Designing a nanobody against a nucleotidyltransferase domain

The site on this nucleotidyltransferase domain-containing protein, from the Bacteroidota/Chlorobiota group, mixes charged, polar and oily groups across helices, strands and loops. A binder must cover nonpolar surface while replacing the hydrogen bonds that buried polar groups lose with water. All structures and binding effects here come from computation, not measurement.

Target sequence: MVKRHNRAILIAKKYIDHLRKNNIKVEKAYLYGSYANGRAHKDSDIDIVVVSSEFKGSRYDESVRLAKLRRPINLHISPLAYNPKDFTKQNLIPYEAMTNGIRIA

Starting nanobody: QVQLQESGGGLVQAGGSLRLSCAASGTIIRLSFSGWYRQAPGKERELVASINRRGITDYADSVKGRFTISRDNAKNTVYLQMNSLKPEDTAVYYCAVVSRLLGLPGLGAQYWGQGTQVTVSS

The predicted pose of the binder on its target:
């Protein structure tokens, strides 16, 4: 469990570095979900929220773009794109990420 | 699209109990996070309880020990059992769910119910 937790953090940080190399302005990022709460198994998604003011399109379109960039890193990465204006505790995923997640950028 | 229907609200005396239900219908692959928010007049909407896809729950301090969130994945329904109700629990309660979208790994959209009124009298 601890080994999987630490590896997920390293993978997530490598993914954020990869996003930045591909000109995505990552303002905040969080690991959340099963890897953040210690309940992950080997096939669990690595749930990552990426916050950027540059995400001006739909969350769907921006998250698809982020998902395409996971391929050289890890196919279990499950990214979600948020504009800062929507990254508030009024929304479930931001609430979970801020309250129970691990900040990785 | 996903539609949410809340039920189970109403008027109850302090100390009483209510069980809220939120049935999700439409195009659903998998619910990942679900929760109940509430909004009292003149106040901001606040998260009351949440449950993730693995069943891990979280609660606002004001409701811990009194409220229980649960989920029936086969029915795509989220519940909030509210015991030992107090007048300060009076609010419109909103169901919120995140559903994964068909064909897209890791992507989901959050949906809101229309709200159900809970009124707790002295």
């Amino acid at each position: 469990m601890v080994k999987r937790h630490n590896r997920a953090i390293l993978i997530a940080k490598k993914y954020i570095d990869h996003l930045r190399k591909n000109n995505i302005k990552v303002e905040k990022a969080y690991l959340y979900g099963s890897y953040a709460n210690g309940r992950a198994h080997k096939d669990s998604d690595i749930d990552i929220v990426v916050v950027s003011s540059e995400f001006k399109g739909s969350r769907y379109d921006e998250s698809v773009r982020l998902a395409k960039l996971r391929r050289p890193i890890n196919l279990h990465i499950s990214p979600l794109a948020y504009n800062p204006k929507d990254f508030t505790k009024q929304n479930l995923i931001p609430y979970e990420a801020m309250t129970n997640g691990i900040r990785i950028a | 699209q996903v539609q949410l229907q809340e039920s189970g609200g109403g008027l109850v005396q302090a100390g009483g109990s209510l069980r809220l239900s939120c049935a999700a219908s439409g195009t659903i692959i998998r619910l990942s996070f679900s929760g109940w928010y509430r909004q009292a007049p003149g106040k901001e909407r606040e998260l009351v309880a949440s449950i993730n896809r693995r069943g891990i729950t979280d609660y606002a301090d004001s409701v811990k020990g009194r409220f229980t969130i649960s989920r029936d994945n086969a029915k795509n329904t989220v519940y909030l059992q509210m015991n030992s109700l107090k007048p300060e629990d009076t609010a419109v309660y909103y169901c919120a769910v995140v559903s994964r979208l068909l064909g897209l790994p890791g992507l989901g959209a959050q949906y809101w119910g229309q709200g159900t009124q809970v009124t707790v009298s002295s």

Numbering is sequential along each chain, not by an antibody scheme, and residues are the binder's unless assigned to the target. Each round mutates the parent sequence, the best design so far, and its mutations are dropped unless said to be kept.

1. Problem: Would G35N in CDR1 and V98F in CDR3 leave the nanobody binding any differently from the starting sequence? Solution: Yes, more weakly, by prediction. Both mutations add bulk, but neither the parent nor the variant can be placed reliably on the target, so contacts offer no explanation.

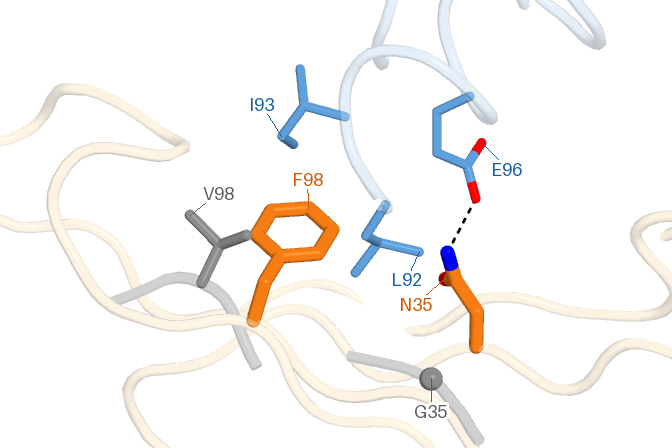
G35N and V98F with target L92, I93 and E96; in the close-ups, old side chains are gray, new ones orange and target residues blue. The close-ups each come from a single predicted structure, whose polar contacts are dashed; some don't hold up in repeat predictions, and the text doesn't count them.

2. Problem: After R53K in CDR2 and Q110R in CDR3, does the nanobody bind more or less avidly? Solution: Less avidly, the prediction suggests. One mutation preserves a positive charge and the other adds one. The binding mode remains uncertain, leaving the cause unknown.

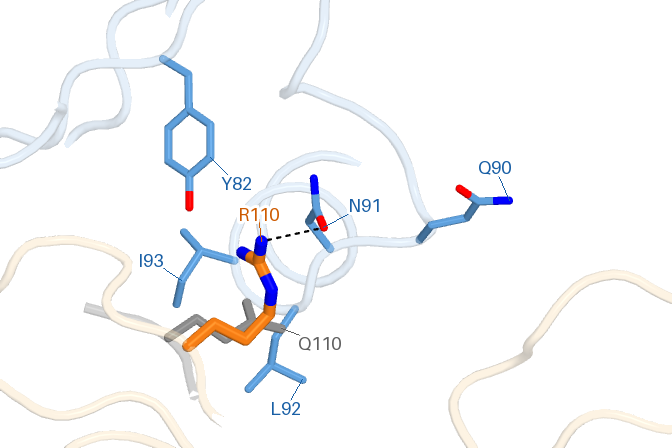
Q110R with target Y82, N91, L92 and I93.

3. Problem: Is the variant with G35R in CDR1 and L104R in CDR3 likely to gain or lose affinity? Solution: It is predicted to lose affinity. Arginines are costly to bury without partners, but with no dependable placement we cannot tell whether that applies.

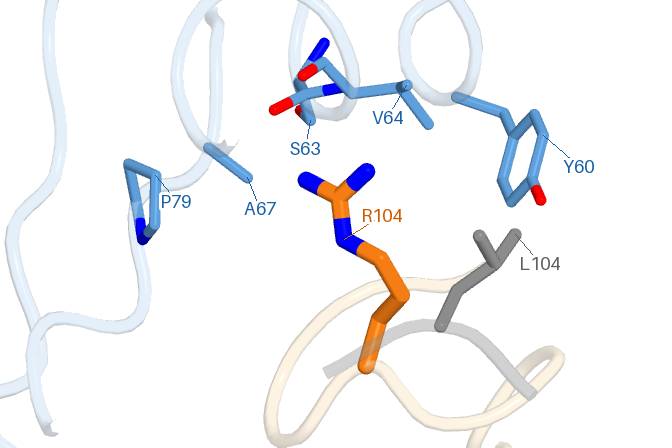
L104R with target Y60, S63, V64 and A67.

4. Problem: How does the variant with F33R in CDR1 and Q110F in CDR3 fare against the target? Solution: It fares worse in the prediction. An aromatic ring gives way to a charge, and an amide to a ring. Again there are no trustworthy contacts to interpret.

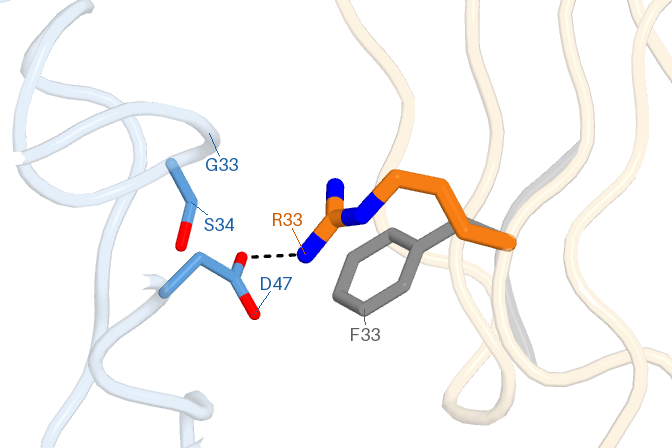
F33R with target G33, S34 and D47, the old binder laid onto the new pose.

5. Problem: How would L102A and Q110E, both in CDR3, change engagement with the target? Solution: They strengthen predicted engagement, and a well-defined complex emerges. A102 makes no lasting contact. E110 lies against target N91, L92 and I93 and hydrogen-bonds to the backbone of the last two. A carboxylate suits exposed backbone NH groups, which may explain the gain, though neither mutation is tested alone. Both are kept in the new parent sequence.

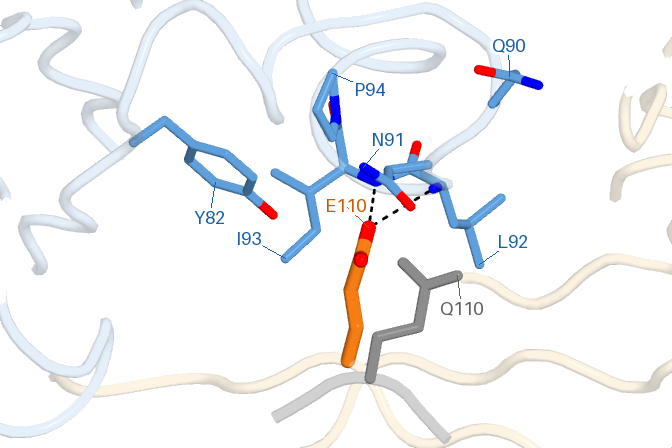
Q110E with target Y82, N91, L92 and I93.

6. Problem: Would A96E and G106H in CDR3 leave the nanobody binding any differently from the parent sequence? Solution: Yes, more weakly, by prediction. In the parent, A96 rests against target L92 and the G106 backbone hydrogen-bonds to target S78. The variant has no reliable placement. A charge beside leucine is plausibly unfavorable, but the histidine may also contribute.

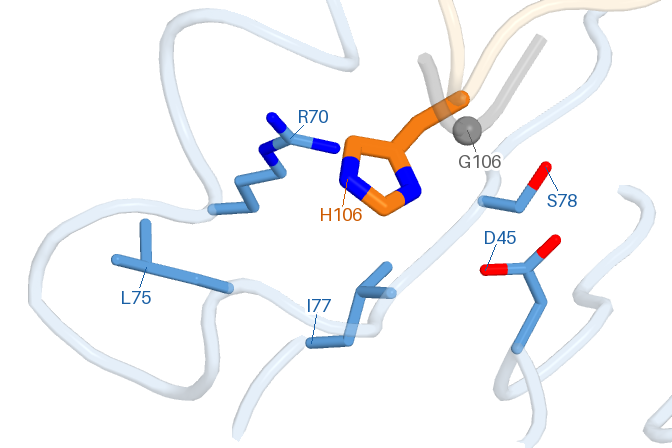
G106H with target D45, R70 and S78.

7. Problem: After R100N and G106D in CDR3, does the nanobody bind more or less avidly? Solution: Far less avidly, the prediction suggests. The parent's R100 forms salt bridges with target D45 and D47 and, like the G106 backbone, hydrogen-bonds to target S78. The variant's binding mode is unresolved. Removing a positive charge and adding a negative one near these acids could both hurt.

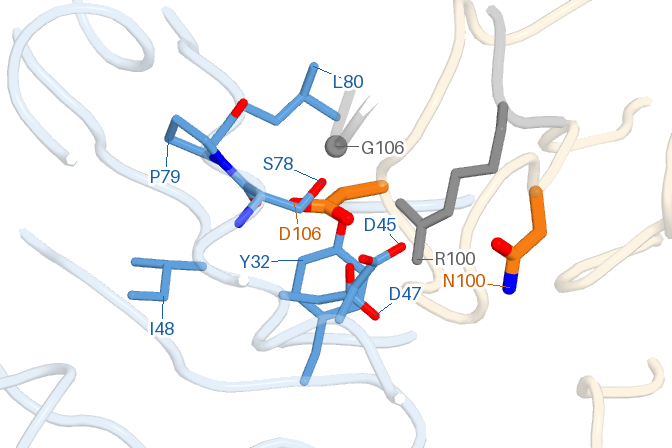
R100N and G106D with target D45, D47 and S78, the variant laid onto the earlier design's pose.

8. Problem: Is the variant with R30H and S34W in CDR1 likely to gain or lose affinity? Solution: It is predicted to lose affinity. In the parent, R30 pairs with target D45 and S34 grazes target L92. The variant cannot be placed with confidence. A lost salt bridge or crowding by tryptophan could be responsible.

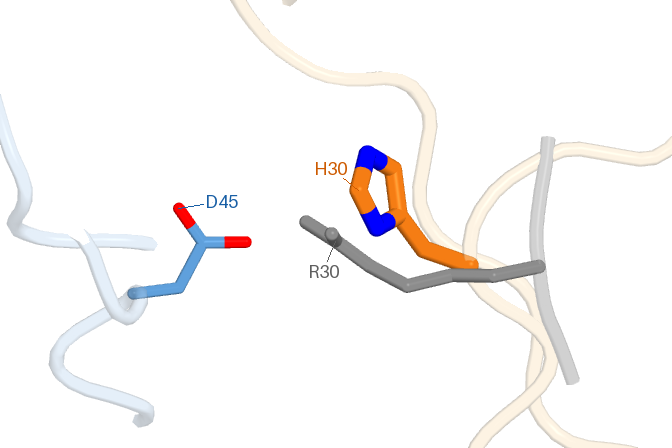
R30H with target D45.

9. Problem: How does the variant with D58M in CDR2 and G106Q in CDR3 fare? Solution: About equally, as modelled. Position 58 trades a hydrogen bond to target Y95 for packing against target Y95 and T99. Q106 retains the backbone bond to target S78, so glycine is not essential there. P105 gains contact with target A67 while L104 leaves target Y60, and the exchanges appear to balance.

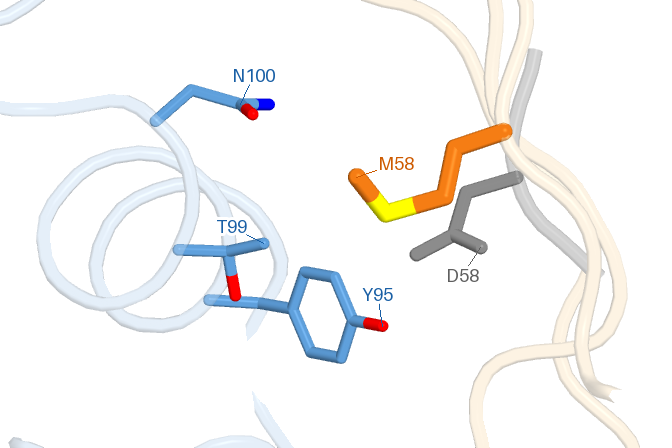
D58M with target Y95, T99 and N100.

10. Problem: How would R30H in CDR1 and V98F in CDR3 change engagement? Solution: They leave predicted engagement about unchanged. H30 gives up the salt bridge to target D45. F98 touches target L80 and I93 where valine touched L92 and I93, and E110 loses its packing against target N91. The R30 bridge seems dispensable, pointing toward S34W in round 8, unless F98 compensates here.

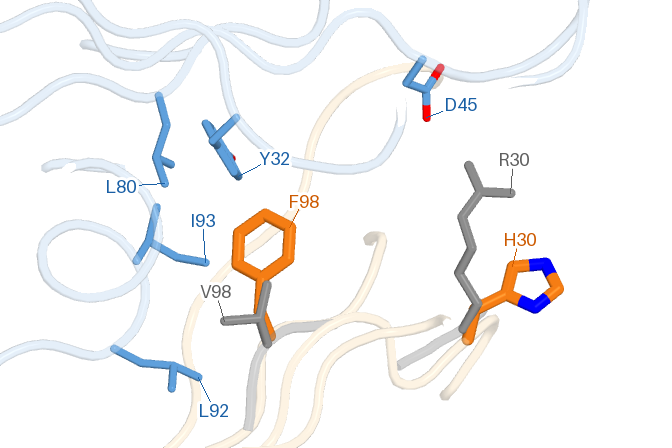
R30H and V98F with target D45, L80, L92 and I93.

11. Problem: Would F33L in CDR1 and P105Y in CDR3 leave the nanobody binding any differently? Solution: Yes, far more strongly, by prediction. Proline only brushed target R70, whereas Y105 lies against helical target residues V64, A67 and K68, probably covering nonpolar surface with its ring. L33 keeps target L92 and E96 but releases Y32 and I93. The gain comes despite L104 leaving target Y60 and G106 losing its bond to target S78. Both mutations are kept.

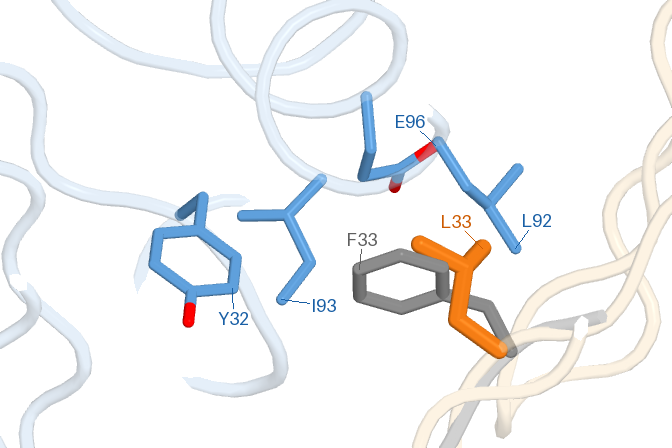
F33L with target Y32, L92, I93 and E96.

12. Problem: After L33F in CDR1 and N52V in CDR2, does the nanobody bind more or less avidly? Solution: Apparently neither; predicted binding looks unchanged. F33 recovers target Y32 and I93, while V52, like the asparagine, only skims target N37 and E96. Restoring phenylalanine costs nothing evident, suggesting that Y105 drives the gain in round 11, although N52V clouds the comparison.

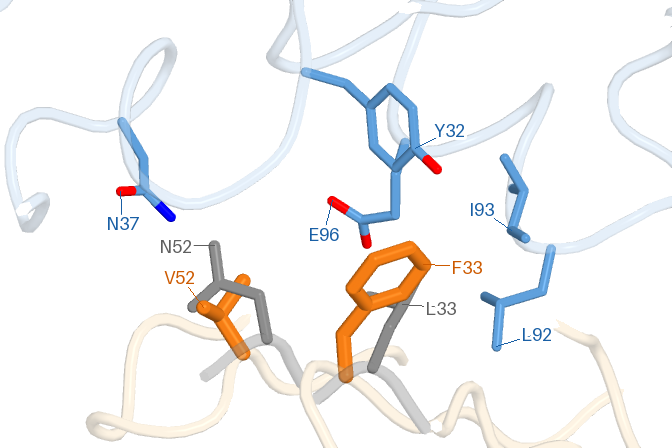
L33F and N52V with target Y32, N37, L92, I93 and E96.

13. Problem: Is the variant with Y105N and L107Y in CDR3 likely to gain or lose affinity? Solution: It is predicted to lose affinity. N105 abandons target V64, A67 and K68. Y107 keeps target Y60 and S63 but exchanges V64 for L80. L104 replaces L101 against target Y60, and G106 regains its bond to target S78. These shifts apparently cannot make up for the missing ring at 105, though Y107 may share responsibility.

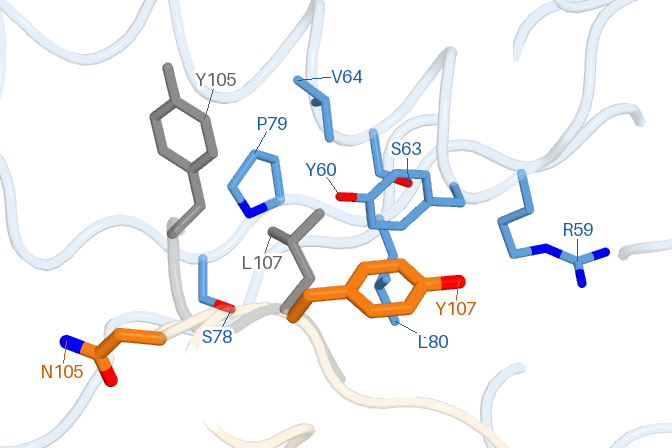
Y105N and L107Y with target Y60, S63, V64 and L80.

14. Problem: How does the variant with R54H in CDR2 and G108I in CDR3 fare? Solution: About equally, as modelled. H54 stays against target R39 but loses arginine's packing and backbone hydrogen bond with target N37. Where glycine grazed target S78 and L80, I108 nestles against target Y32, L80 and I93, while E110 loses its packing with I93. The new nonpolar contact may merely offset those losses.

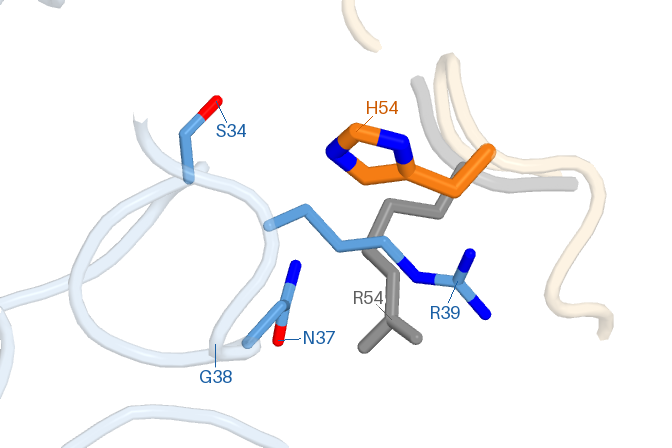
R54H with target N37 and R39.

15. Problem: How would G35T in CDR1 and Y105R in CDR3 change engagement? Solution: They greatly weaken predicted engagement, and the binding mode becomes uncertain. Threonine adds a branch where G35 lightly met target L92. Arginine replaces the ring covering target V64, A67 and K68, and might be repelled by target K68 and R70. Either mutation could be responsible.

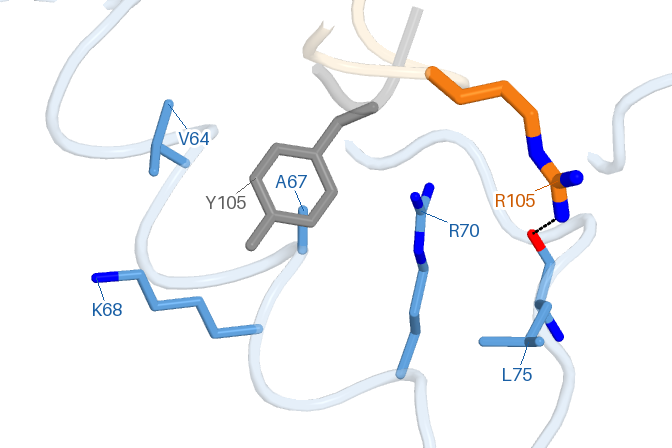
Y105R with target V64, A67, K68 and R70.

16. Problem: Would G35N in CDR1 and G108P in CDR3 leave the nanobody binding any differently? Solution: Yes, far more weakly, by prediction. N35 presses against target L92 and P108 against target L80, which the glycines only brushed. However, framework Y37 and R45 lose hydrogen bonds to the target's K89 backbone and N91, respectively, and L101 leaves target Y60. Added bulk or a stiffer loop may displace the binder.

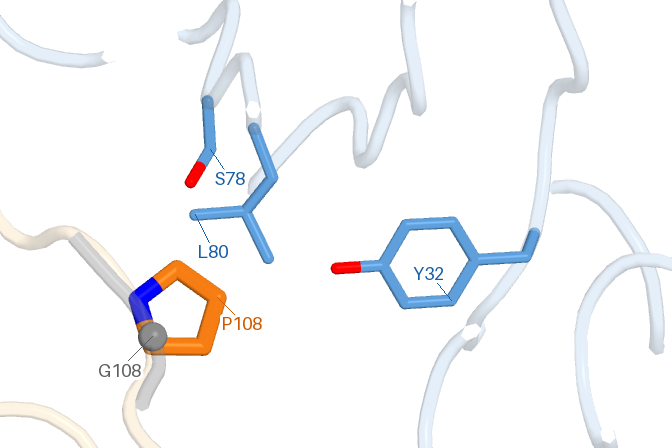
G108P with target Y32, S78 and L80.

17. Problem: After R53S and R54G in CDR2, does the nanobody bind more or less avidly? Solution: More avidly, the prediction suggests. R53 had no consistent partner, whereas S53 hydrogen-bonds to target N37. G54 gives up arginine's contacts with target N37 and R39 but bonds to R39 through its backbone. N52 now hydrogen-bonds to target E96, and L33 reaches target I93. Smaller, neutral residues probably fit better beside the target's arginine. Both mutations are kept.

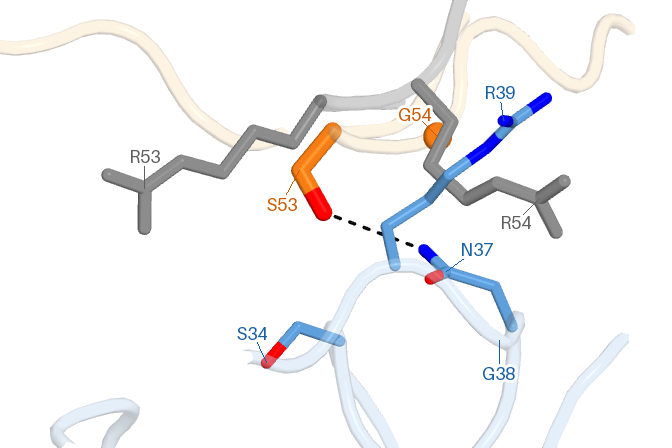
R53S and R54G with target S34, N37 and R39.

18. Problem: Is the variant with D58P in CDR2 and G108S in CDR3 likely to gain or lose affinity? Solution: Likely neither; predicted affinity holds. P58 keeps aspartate's packing against target Y95 but loses the hydrogen bond. S108 only skims target Y32, D47, S78 and L80, while Y105 adds packing with target K68 and a backbone bond to target R70. As in round 9, the bond to Y95 seems replaceable.

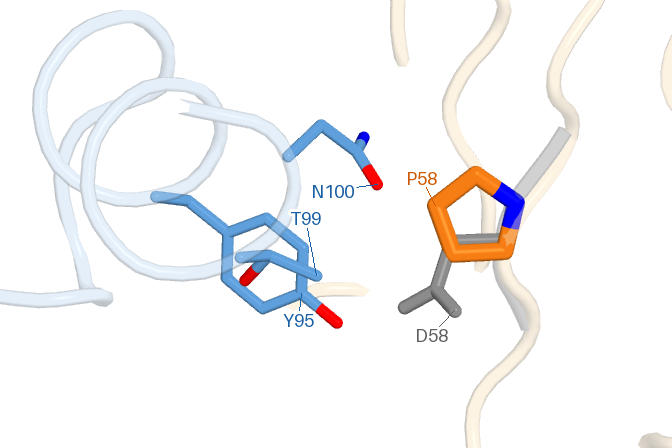
D58P with target Y95, T99 and N100.

The best design, from round 17, carries F33L, R53S, R54G, L102A, P105Y and Q110E. Its modelled interface is well defined, and it is predicted to bind far better than the start.

Final nanobody: QVQLQESGGGLVQAGGSLRLSCAASGTIIRLSLSGWYRQAPGKERELVASINSGGITDYADSVKGRFTISRDNAKNTVYLQMNSLKPEDTAVYYCAVVSRLAGLYGLGAEYWGQGTQVTVSS

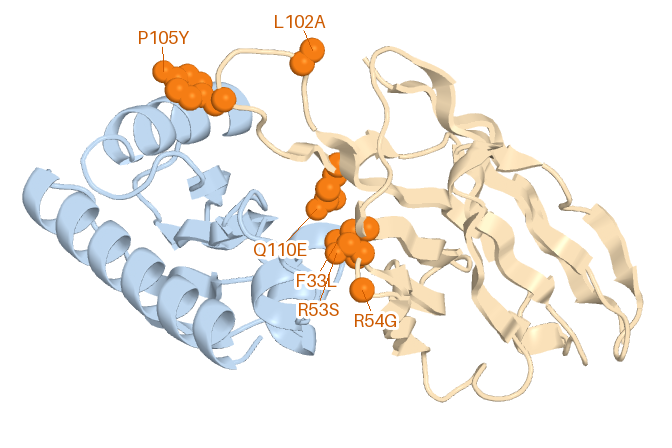
The final complex, target pale blue and binder pale orange, with side chains that differ from the start as orange spheres.

For this target, the predictions favor an aromatic ring at 105 against target V64 and A67, with L101 and L107 covering target Y60. They favor arginine at 100 for target D45 and D47, and glutamate at 110 for target Y82 and the backbone of target L92 and I93. Nonpolar residues at 33, 96 and 98 cover that same pair, while framework Y37, E44 and R45 hydrogen-bond to the adjoining target loop. Small, neutral residues at 53 and 54 suit target N37 and R39. Positions 30 and 58 appear tolerant.

The predictions disfavor any tested side chain at 35, tryptophan at 34, acids at 96 or 106, proline at 108, and loss of R100 or Y105. Since every mutation comes paired with another, these preferences remain inferences.